# Tuning an antibody against a thioredoxin-like protein

The target is a thioredoxin-like fold domain-containing protein from Eubacteriales: MKEILMMKLESCPYCHQALDMMEELKREQPEYKNIPVKMVNEDEDTELSESLDYWYVPTFYVDGKKLHEGVPTKEKIKKVFEGALKE

The starting binder is an antibody Fv: VH: EVQLVQSGAEVKKPGSSVKVSCKASGGTFRKNLFSWVRQAPGQGLEWMGGIFLLFRALNYAQKFQGRVTITADESTSTAYMELSSLRSEDTAVYYCARLDPELGFRISWGQGTLVTVSS VL: NFMLTQPHSVSESPGKTVTISCTRSSGNIRRKFLYWYQQRPGSAPTTVIYRGDERPSGVPDRFSGSIDSSSNSASLTISGLKTEDEADYYCQSISPNTALAVFGGGTKLTVL

Folding the sequences together gives this model.
């Protein structure tokens, strides 16, 4: 399984919503609990943020591939978890 | 083609309000970030606030908090800025500016609206 | 929050190169959220650099932008100066998710 990189801001309501959706999904499918998630505040690690090709948060990467950018839905976040489980 | 067309010049008395419109053409209105910026005679650009419907973001510069109201009407593709309790120091050219992610994140500017506040 | 500081004025001769700085007071400078505007007297501003170092179509390639993270600053560089470049120049940082923005104080470029 692969690590998820989540770019976020503390002031972003949709980032908080995405985190809530991730916790709900983990309760529904316990295998998602085993997926490592690195959470990065774009204002704190600006070097990483500048190296990535996103504009809006929340944004999710798996293996350097952007799987989601912008307003989340539970279905979209589920696809991020599924992308991390695939080889 | 992307254009921002602002409402015409206004002359106002101290204590009154002004509402400037900014009609956007092209693009997807709710995906645009709109900023309101003013420039008093001989002064620099001063950010007043911004609105971004897609992310439900609305923020004002601290200096204008309580006097400025920024709104947007998606059905007419028009952003608005209203400044209340006008005083002579509010005499300025008021600009809207639009950031459009679908146009390469470029920013385009409206033509400006002169607001003169005099007794 | 933070401020963007620019020199009040710069001057240089035609054909030469000028660099205008834009220094961020707190937090790290953000290349991809940084813009430069040119404003001639009596006109609305126009964008000359977006995302720190990109030029819109129609902007001459003698305009360039850069970031220096060690000084926490952005720079607008204009080479081969022409008298038509005489204008005010502003940097701006934008926060796209929040619609917040910060402008520099502006720099008057004189070409003499």
């Amino acid at each position: 399984m692969k690590e998820i990189l989540m770019m976020k801001l503390e002031s972003c309501p949709y980032c908080h919503q995405a985190l809530d959706m991730m916790e709900e999904l983990k309760r529904e499918q316990p295998e998602y609990k085993n997926i490592p998630v690195k959470m990065v505040n774009e204002d704190e690690d600006t070097e990483l943020s500048e190296s990535l090709d996103y504009w809006y948060v929340p944004t999710f990467y798996v293996d350097g591939k952007k799987l989601h950018e912008g307003v989340p839905t539970k279905e979209k976040i589920k696809k991020v978890f599924e992308g991390a489980l695939k080889e | 083609e992307v254009q921002l067309v602002q409402s015409g010049a206004e002359v106002k008395k101290p204590g009154s309000s002004v509402k400037v419109s900014c009609k956007a053409s092209g693009g997807t209105f709710r995906k645009n970030l709109f900023s309101w910026v003013r420039q008093a005679p001989g002064q620099g650009l001063e950010w007043m606030g911004g609105i971004f419907l897609l992310f439900r973001a609305l923020n004002y510069a601290q200096k204008f908090q309580g006097r400025v109201t920024i709104t947007a009407d998606e059905s007419t593709s028009t952003a608005y800025m209203e400044l209340s309790s006008l005083r002579s120091e509010d005499t300025a050219v008021y600009y809207c500016a639009r950031l459009d992610p679908e146009l390469g994140f470029r920013i385009s500017w409206g033509q400006g609206t002169l607001v003169t506040v005099s007794s | 929050n933070f401020m963007l500081t620019q020199p009040h004025s710069v001057s240089e001769s035609p054909g030469k190169t000028v660099t205008i700085s834009c220094t961020r007071s707190s937090g790290n400078i953000r290349r991809k959220f940084l813009y430069w505007y040119q404003q001639r007297p009596g006109s609305a501003p126009t964008t000359v650099i977006y995302r720190g170092d990109e030029r819109p179509s129609g902007v001459p390639d003698r305009f360039s932008g850069s970031i220096d993270s060690s000084s926490n600053s952005a720079s607008l560089t204009i080479s081969g100066l022409k008298t038509e470049d005489e204008a005010d120049y502003y940097c701006q940082s934008i926060s796209p998710n929040t619609a917040l923005a910060v402008f520099g104080g502006g720099t008057k470029l004189t070409v003499l």

Binder residues carry a VH or VL prefix and are numbered sequentially along each chain; unprefixed residues belong to the target. Every structure and binding change here is a computational prediction, not a measurement.

The site has a polar part and an aromatic part. The first VL binding loop, CDR-L1, faces the acidic patch formed by E42, D43, T46, S49 and E50. Loops from both antibody chains gather around W55, Y56 and V57 on a target loop, while VH F55 also reaches Y14, G70 and V71.

Each variant is compared with the parent sequence, meaning the best design so far.

## VL R30N

Would you keep VL R30N or drop it? Either way, predicted binding hardly shifts, so the parent sequence stays. The arginine forms salt bridges with E42, D43 and E50 and rests against T46, while asparagine retains only the hydrogen bond to S49. Exposed salt bridges compete with water, which may explain why these seem dispensable.

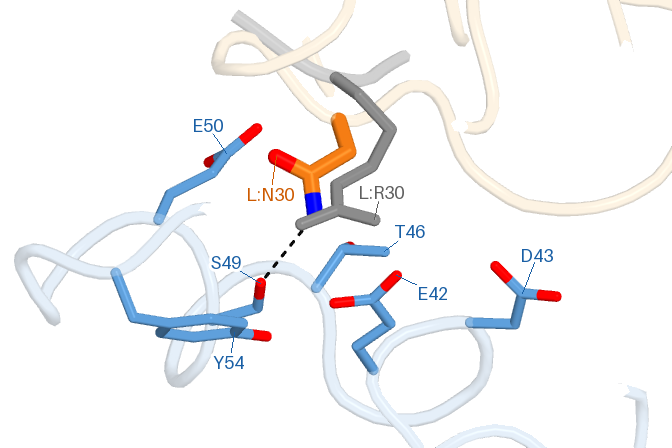
VL R30N near E42, D43, T46, S49 and E50, with the old side chain gray, the new one orange and target residues blue. Only one of the repeated predictions is pictured each time, with dashes for its possible hydrogen bonds; the text counts only contacts that most of the models share.

## VL K32P and VL R51V

How do VL K32P and VL R51V alter recognition of the target? Predicted recognition worsens sharply. In the parent, VL K32 hydrogen-bonds to the backbone of S49, L52 and Y54, and its own backbone bonds to E50. VL R51 lies against W55. The variant cannot be placed reliably, and the blame cannot be divided here, though proline lacks both lysine's amino group and a backbone NH.

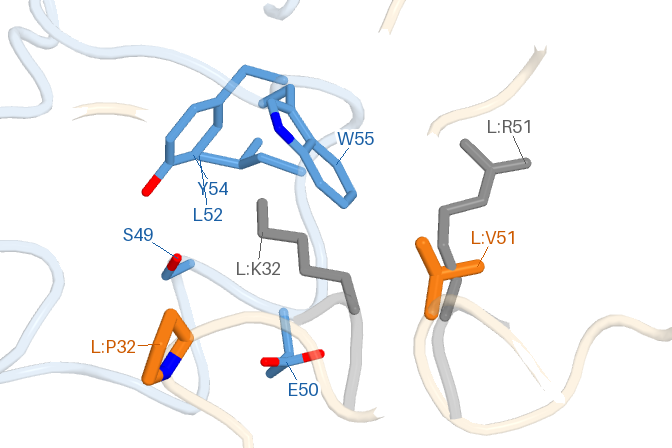
VL K32P and VL R51V overlaid on the parent's pose, near S49, E50, L52, Y54 and W55.

## VL R30L and VL K32I

Is VL R30L with VL K32I an upgrade? No, it is a large predicted downgrade, with no dependable pose. Hydrophobic side chains replace positive ones facing the acidic patch, and can form neither the arginine's salt bridges nor the lysine's side-chain hydrogen bonds. Since VL 30 tolerates asparagine, suspicion leans toward VL K32I, though leucine may also hurt.

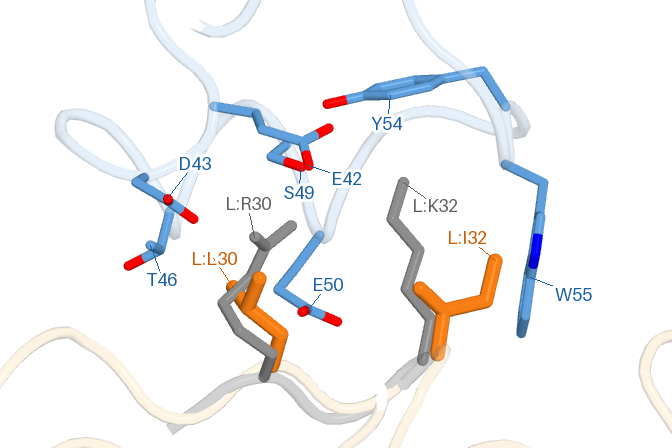
VL R30L and VL K32I overlaid on the parent's pose, near E42, D43, S49, E50 and Y54.

## VL S95D

Does VL S95D make a better binder? No, it is predicted to make a poorer one. This CDR-L3 serine has no lasting target contact, and the variant's placement is uncertain, so contacts offer no explanation. An added negative charge may be unwelcome near an acidic surface.

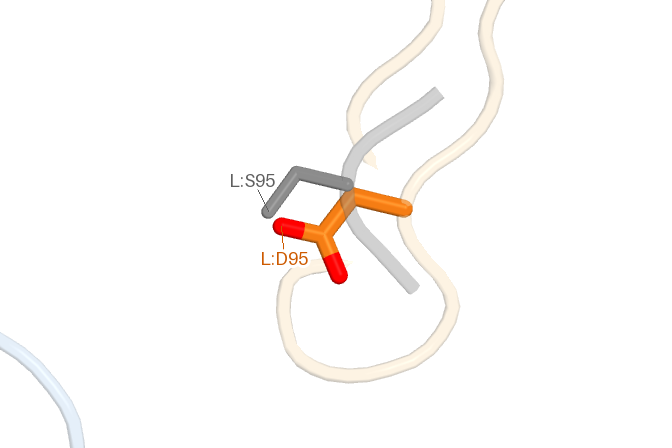
VL S95D, with no target residue close enough to draw.

## VL F33M

Does VL F33M improve recognition? No, modelled recognition worsens. Phenylalanine sits against W55, whereas methionine only grazes E42. VL Y35 also leaves W55, and VH F105 leaves Y56, although VL K32 picks up contact with W55. A flexible chain seems a poor substitute for a flat ring beside this tryptophan.

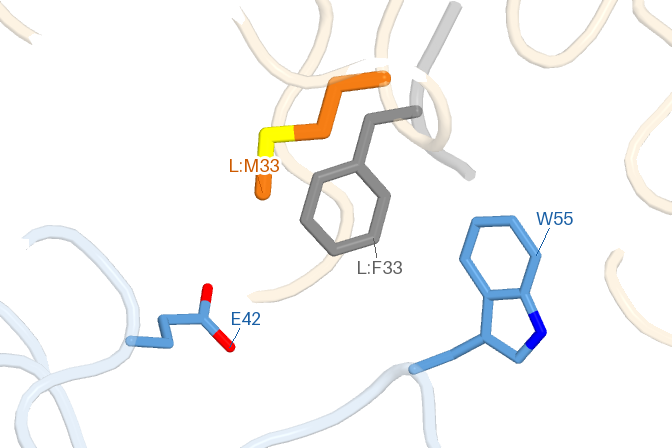
VL F33M with E42 and W55.

## VL K32W

Following VL K32W, how does the binder compare with the parent sequence? It is predicted to bind far worse, and no trustworthy pose emerges. This time the lysine is the only residue changed. Its slender chain delivers a charged tip to the backbone of S49, L52 and Y54, an arrangement that bulky tryptophan probably cannot reproduce.

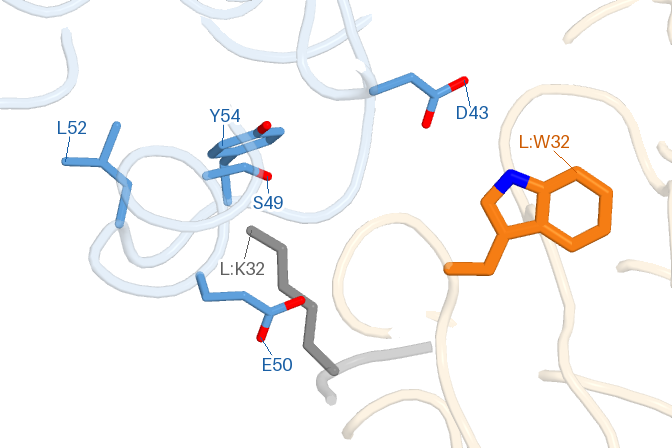
VL K32W overlaid on the parent's pose, near D43, S49, E50, L52 and Y54.

## VH L54I and VL Y35L

Would you keep or drop VH L54I with VL Y35L? Predicted binding is about the same either way, and the parent sequence stays. VH 54 only brushes the target with either side chain. VL 35 loses its contact with W55, suggesting that this tyrosine is a minor partner for the tryptophan.

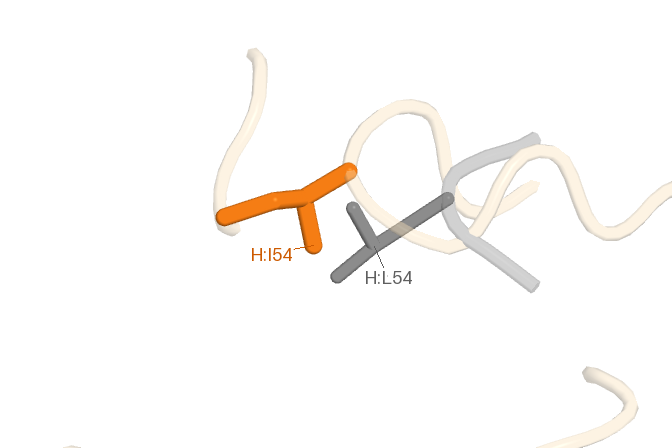
VH L54I, with no target residue close enough to draw.

## VH R56W and VH F105L

What do VH R56W and VH F105L do to recognition? Predicted recognition is essentially unchanged, and neither is carried forward. VH 56 trades its hydrogen bond to Y14 for a glancing touch. Leucine at VH 105 keeps W55 but loses Y56, and VL R51 slips off W55. Neither the arginine's hydrogen bond nor the phenylalanine ring appears essential.

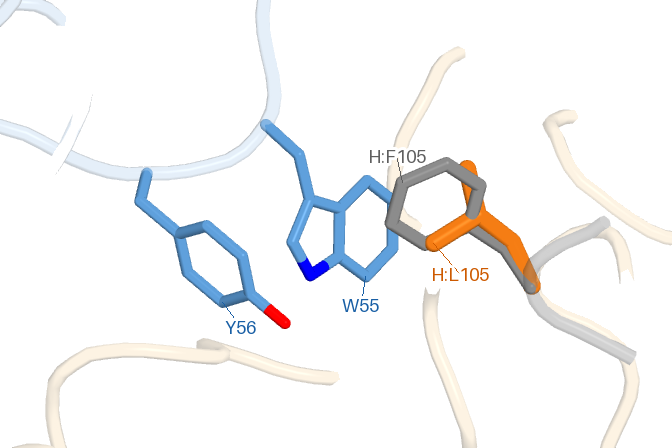
VH F105L with W55 and Y56.

## VL R51V

Is VL R51V alone an upgrade? No, it is a predicted downgrade. Valine still touches W55, but VL Y35 and VL P96 no longer do. The short, branched side chain may change how the tryptophan sits among its neighbours, and losing a positive charge may matter against this acidic target.

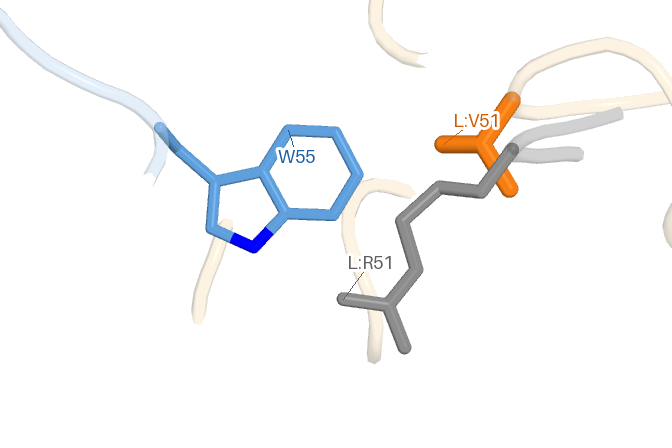
VL R51V with W55.

## VL F33I and VL Y35V

Is the variant with VL F33I and VL Y35V the better binder? No, it is modelled as the poorer one. Both rings lie against W55, and neither replacement holds any target contact. CDR-L1 also loses hydrogen bonds to T46 and S49. The earlier variants point toward VL F33 as the costlier loss, though this pair cannot prove it.

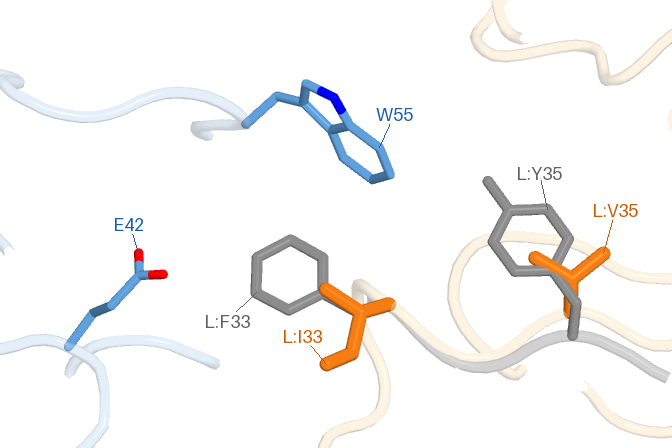
VL F33I and VL Y35V with E42 and W55.

## VL N97Q

Does VL N97Q improve recognition? Yes, predicted recognition improves, and this becomes the parent sequence. Both amides nestle against Y56 and V57 and hydrogen-bond to the V57 backbone. The gains appear elsewhere: a backbone hydrogen bond from VH F55 to Y14, VL K32 against E50, and a salt bridge from VL R51 to D53. Glutamine's extra methylene may let the antibody settle differently while keeping its hold on V57.

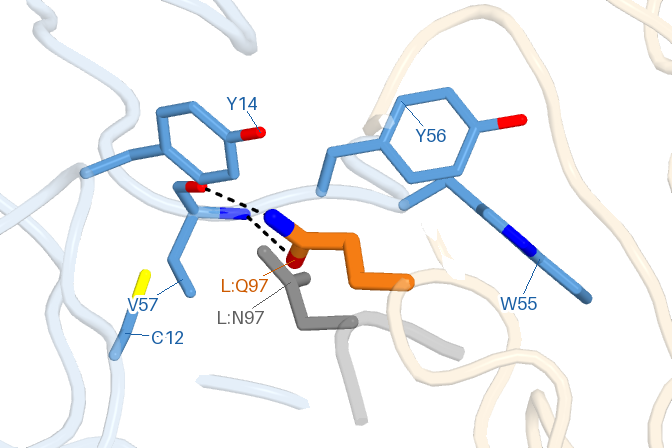
VL N97Q with C12, Y14, W55, Y56 and V57.

## VH F105Y

After VH F105Y, how does binding compare with the parent's? It is predicted to be comparable, so phenylalanine stays. In this parent it touches W55, and tyrosine reaches Y56 as well. Together with the earlier leucine, this suggests that several sizeable side chains suffice here, with or without the Y56 contact.

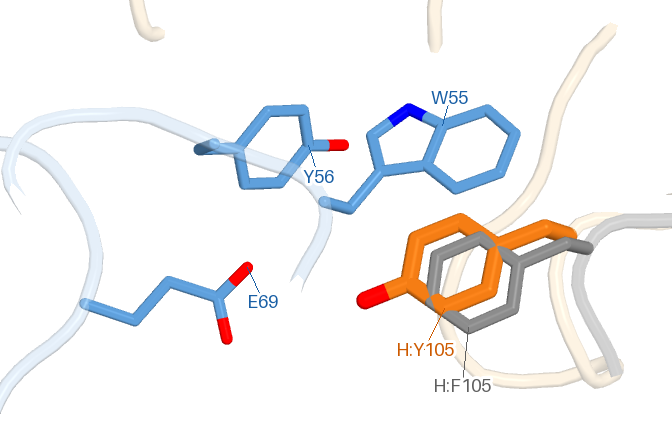
VH F105Y with W55, Y56 and E69.

## VL N28Y and VL R30N

Is VL N28Y with VL R30N an upgrade? No, the prediction is a downgrade. Tyrosine rests on T46 as asparagine does, while VL 30 keeps S49 but gives up its salt bridges to E42 and E50. VL R31 loses its bridge to E50, and VH F55 its hydrogen bond to Y14. VL R30N alone is neutral in the starting design, so the tyrosine, the combination or the changed parent could be responsible.

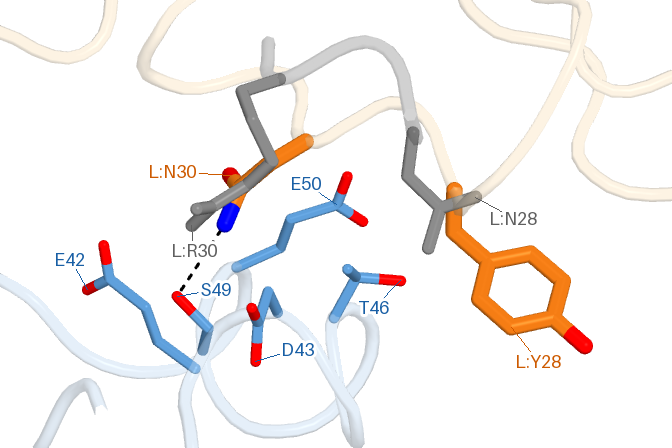
VL N28Y and VL R30N with E42, D43, T46, S49 and E50.

## VH G104E and VL S95R

Do VH G104E and VL S95R make a better binder? Yes, it is predicted to be better, and both enter the parent sequence. VH 104 has no stable target contact before or after, but arginine at VL 95 forms a new salt bridge with E42. VL K32 gains W55, while VH F52 loses Y56, VH F55 loses G70 and VL R51 loses D53. Charge pairing would fit the poor result for aspartate at VL 95, although neither substitution is tested alone.

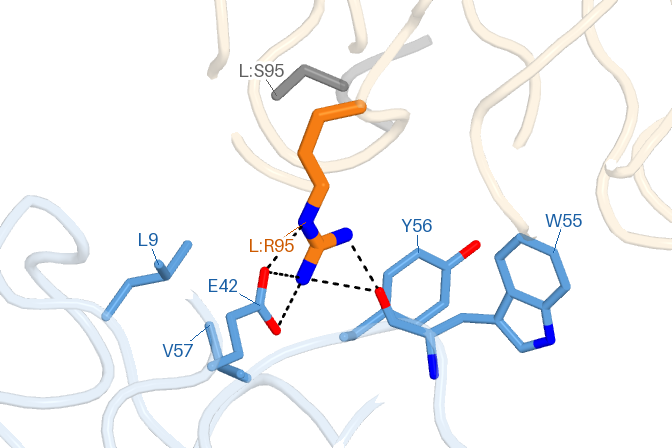
VL S95R with L9, E42, W55, Y56 and V57.

## VH F55Y and VL Q97N

Do VH F55Y and VL Q97N improve recognition? No, predicted recognition becomes far worse. Tyrosine keeps the packing on Y14, Y56 and V71 and adds G70 and a hydrogen bond to the V57 backbone, but loses the backbone bond to Y14. Asparagine still bonds to V57 but leaves Y56, as does VH F105. Undoing the helpful VL N97Q plausibly explains some of the drop, and the new hydroxyl's own effect is unresolved.

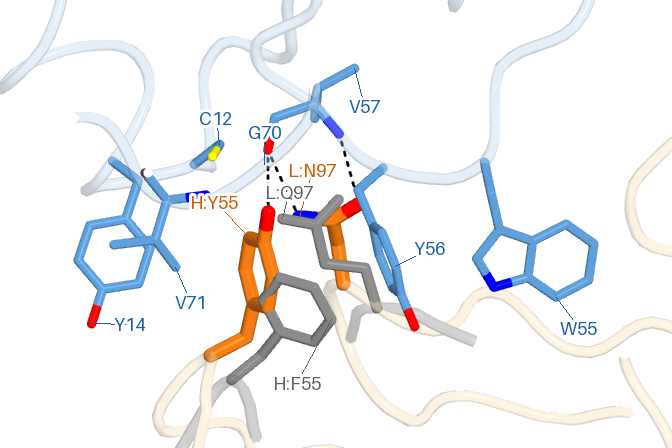
VH F55Y and VL Q97N with Y14, Y56, V57, G70 and V71.

## VH L33P and VL E54K

With VH L33P and VL E54K, how does the binder compare with the parent sequence? It is predicted to bind better, and both are kept. Neither position holds a target contact before or after. VH F52 regains Y56 and VH F55 regains G70, while VL R30 loses its bridge to E42. Direct contacts do not explain the gain: proline might adjust neighbouring loops, and lysine might improve long-range attraction to the acidic site.

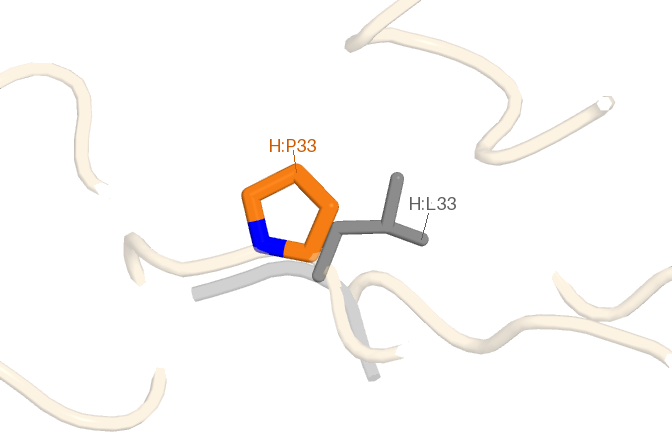
VH L33P, with no target residue close enough to draw.

## What this target wants

The best design carries VH L33P, VH G104E, VL E54K, VL S95R and VL N97Q: VH: EVQLVQSGAEVKKPGSSVKVSCKASGGTFRKNPFSWVRQAPGQGLEWMGGIFLLFRALNYAQKFQGRVTITADESTSTAYMELSSLRSEDTAVYYCARLDPELEFRISWGQGTLVTVSS VL: NFMLTQPHSVSESPGKTVTISCTRSSGNIRRKFLYWYQQRPGSAPTTVIYRGDKRPSGVPDRFSGSIDSSSNSASLTISGLKTEDEADYYCQSIRPQTALAVFGGGTKLTVL

It is predicted to bind far better than the starting antibody, and its interface is modelled with confidence.

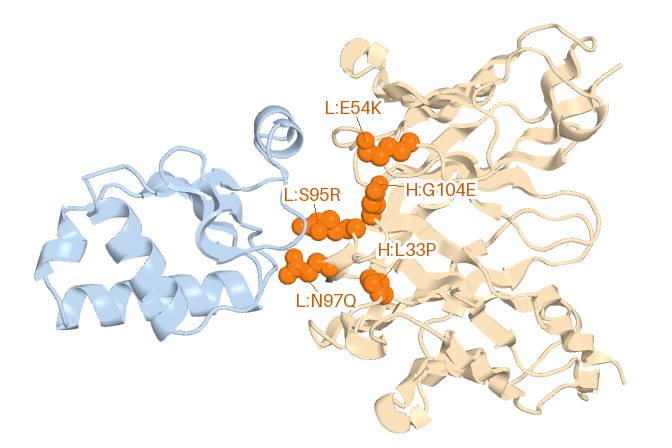
The final complex, with the target pale blue, the binder pale orange and side chains that differ from the start as orange spheres.

At the polar patch, the predictions favor well-placed positive charge. Lysine at VL 32 bonds to the backbone of S49 and Y54, and every variant replacing it fares far worse. Arginine at VL 95, introduced alongside VH G104E, pairs with E42 and bonds to the W55 backbone in the final model. Salt bridges from VL R30 appear less important.

At the aromatic patch, they favor phenylalanine at VL 33 and arginine at VL 51 against W55, and glutamine at VL 97 against Y56 and the V57 backbone. Phenylalanine at VH 55, spanning Y14, Y56, G70 and V71, remains the safer choice there. VH 54, VH 56, VH 105 and VL 35 look more forgiving.

The predictions argue against hydrophobic residues or proline at VL 32, an acid at VL 95, valine at VL 51 and losing the ring at VL 33.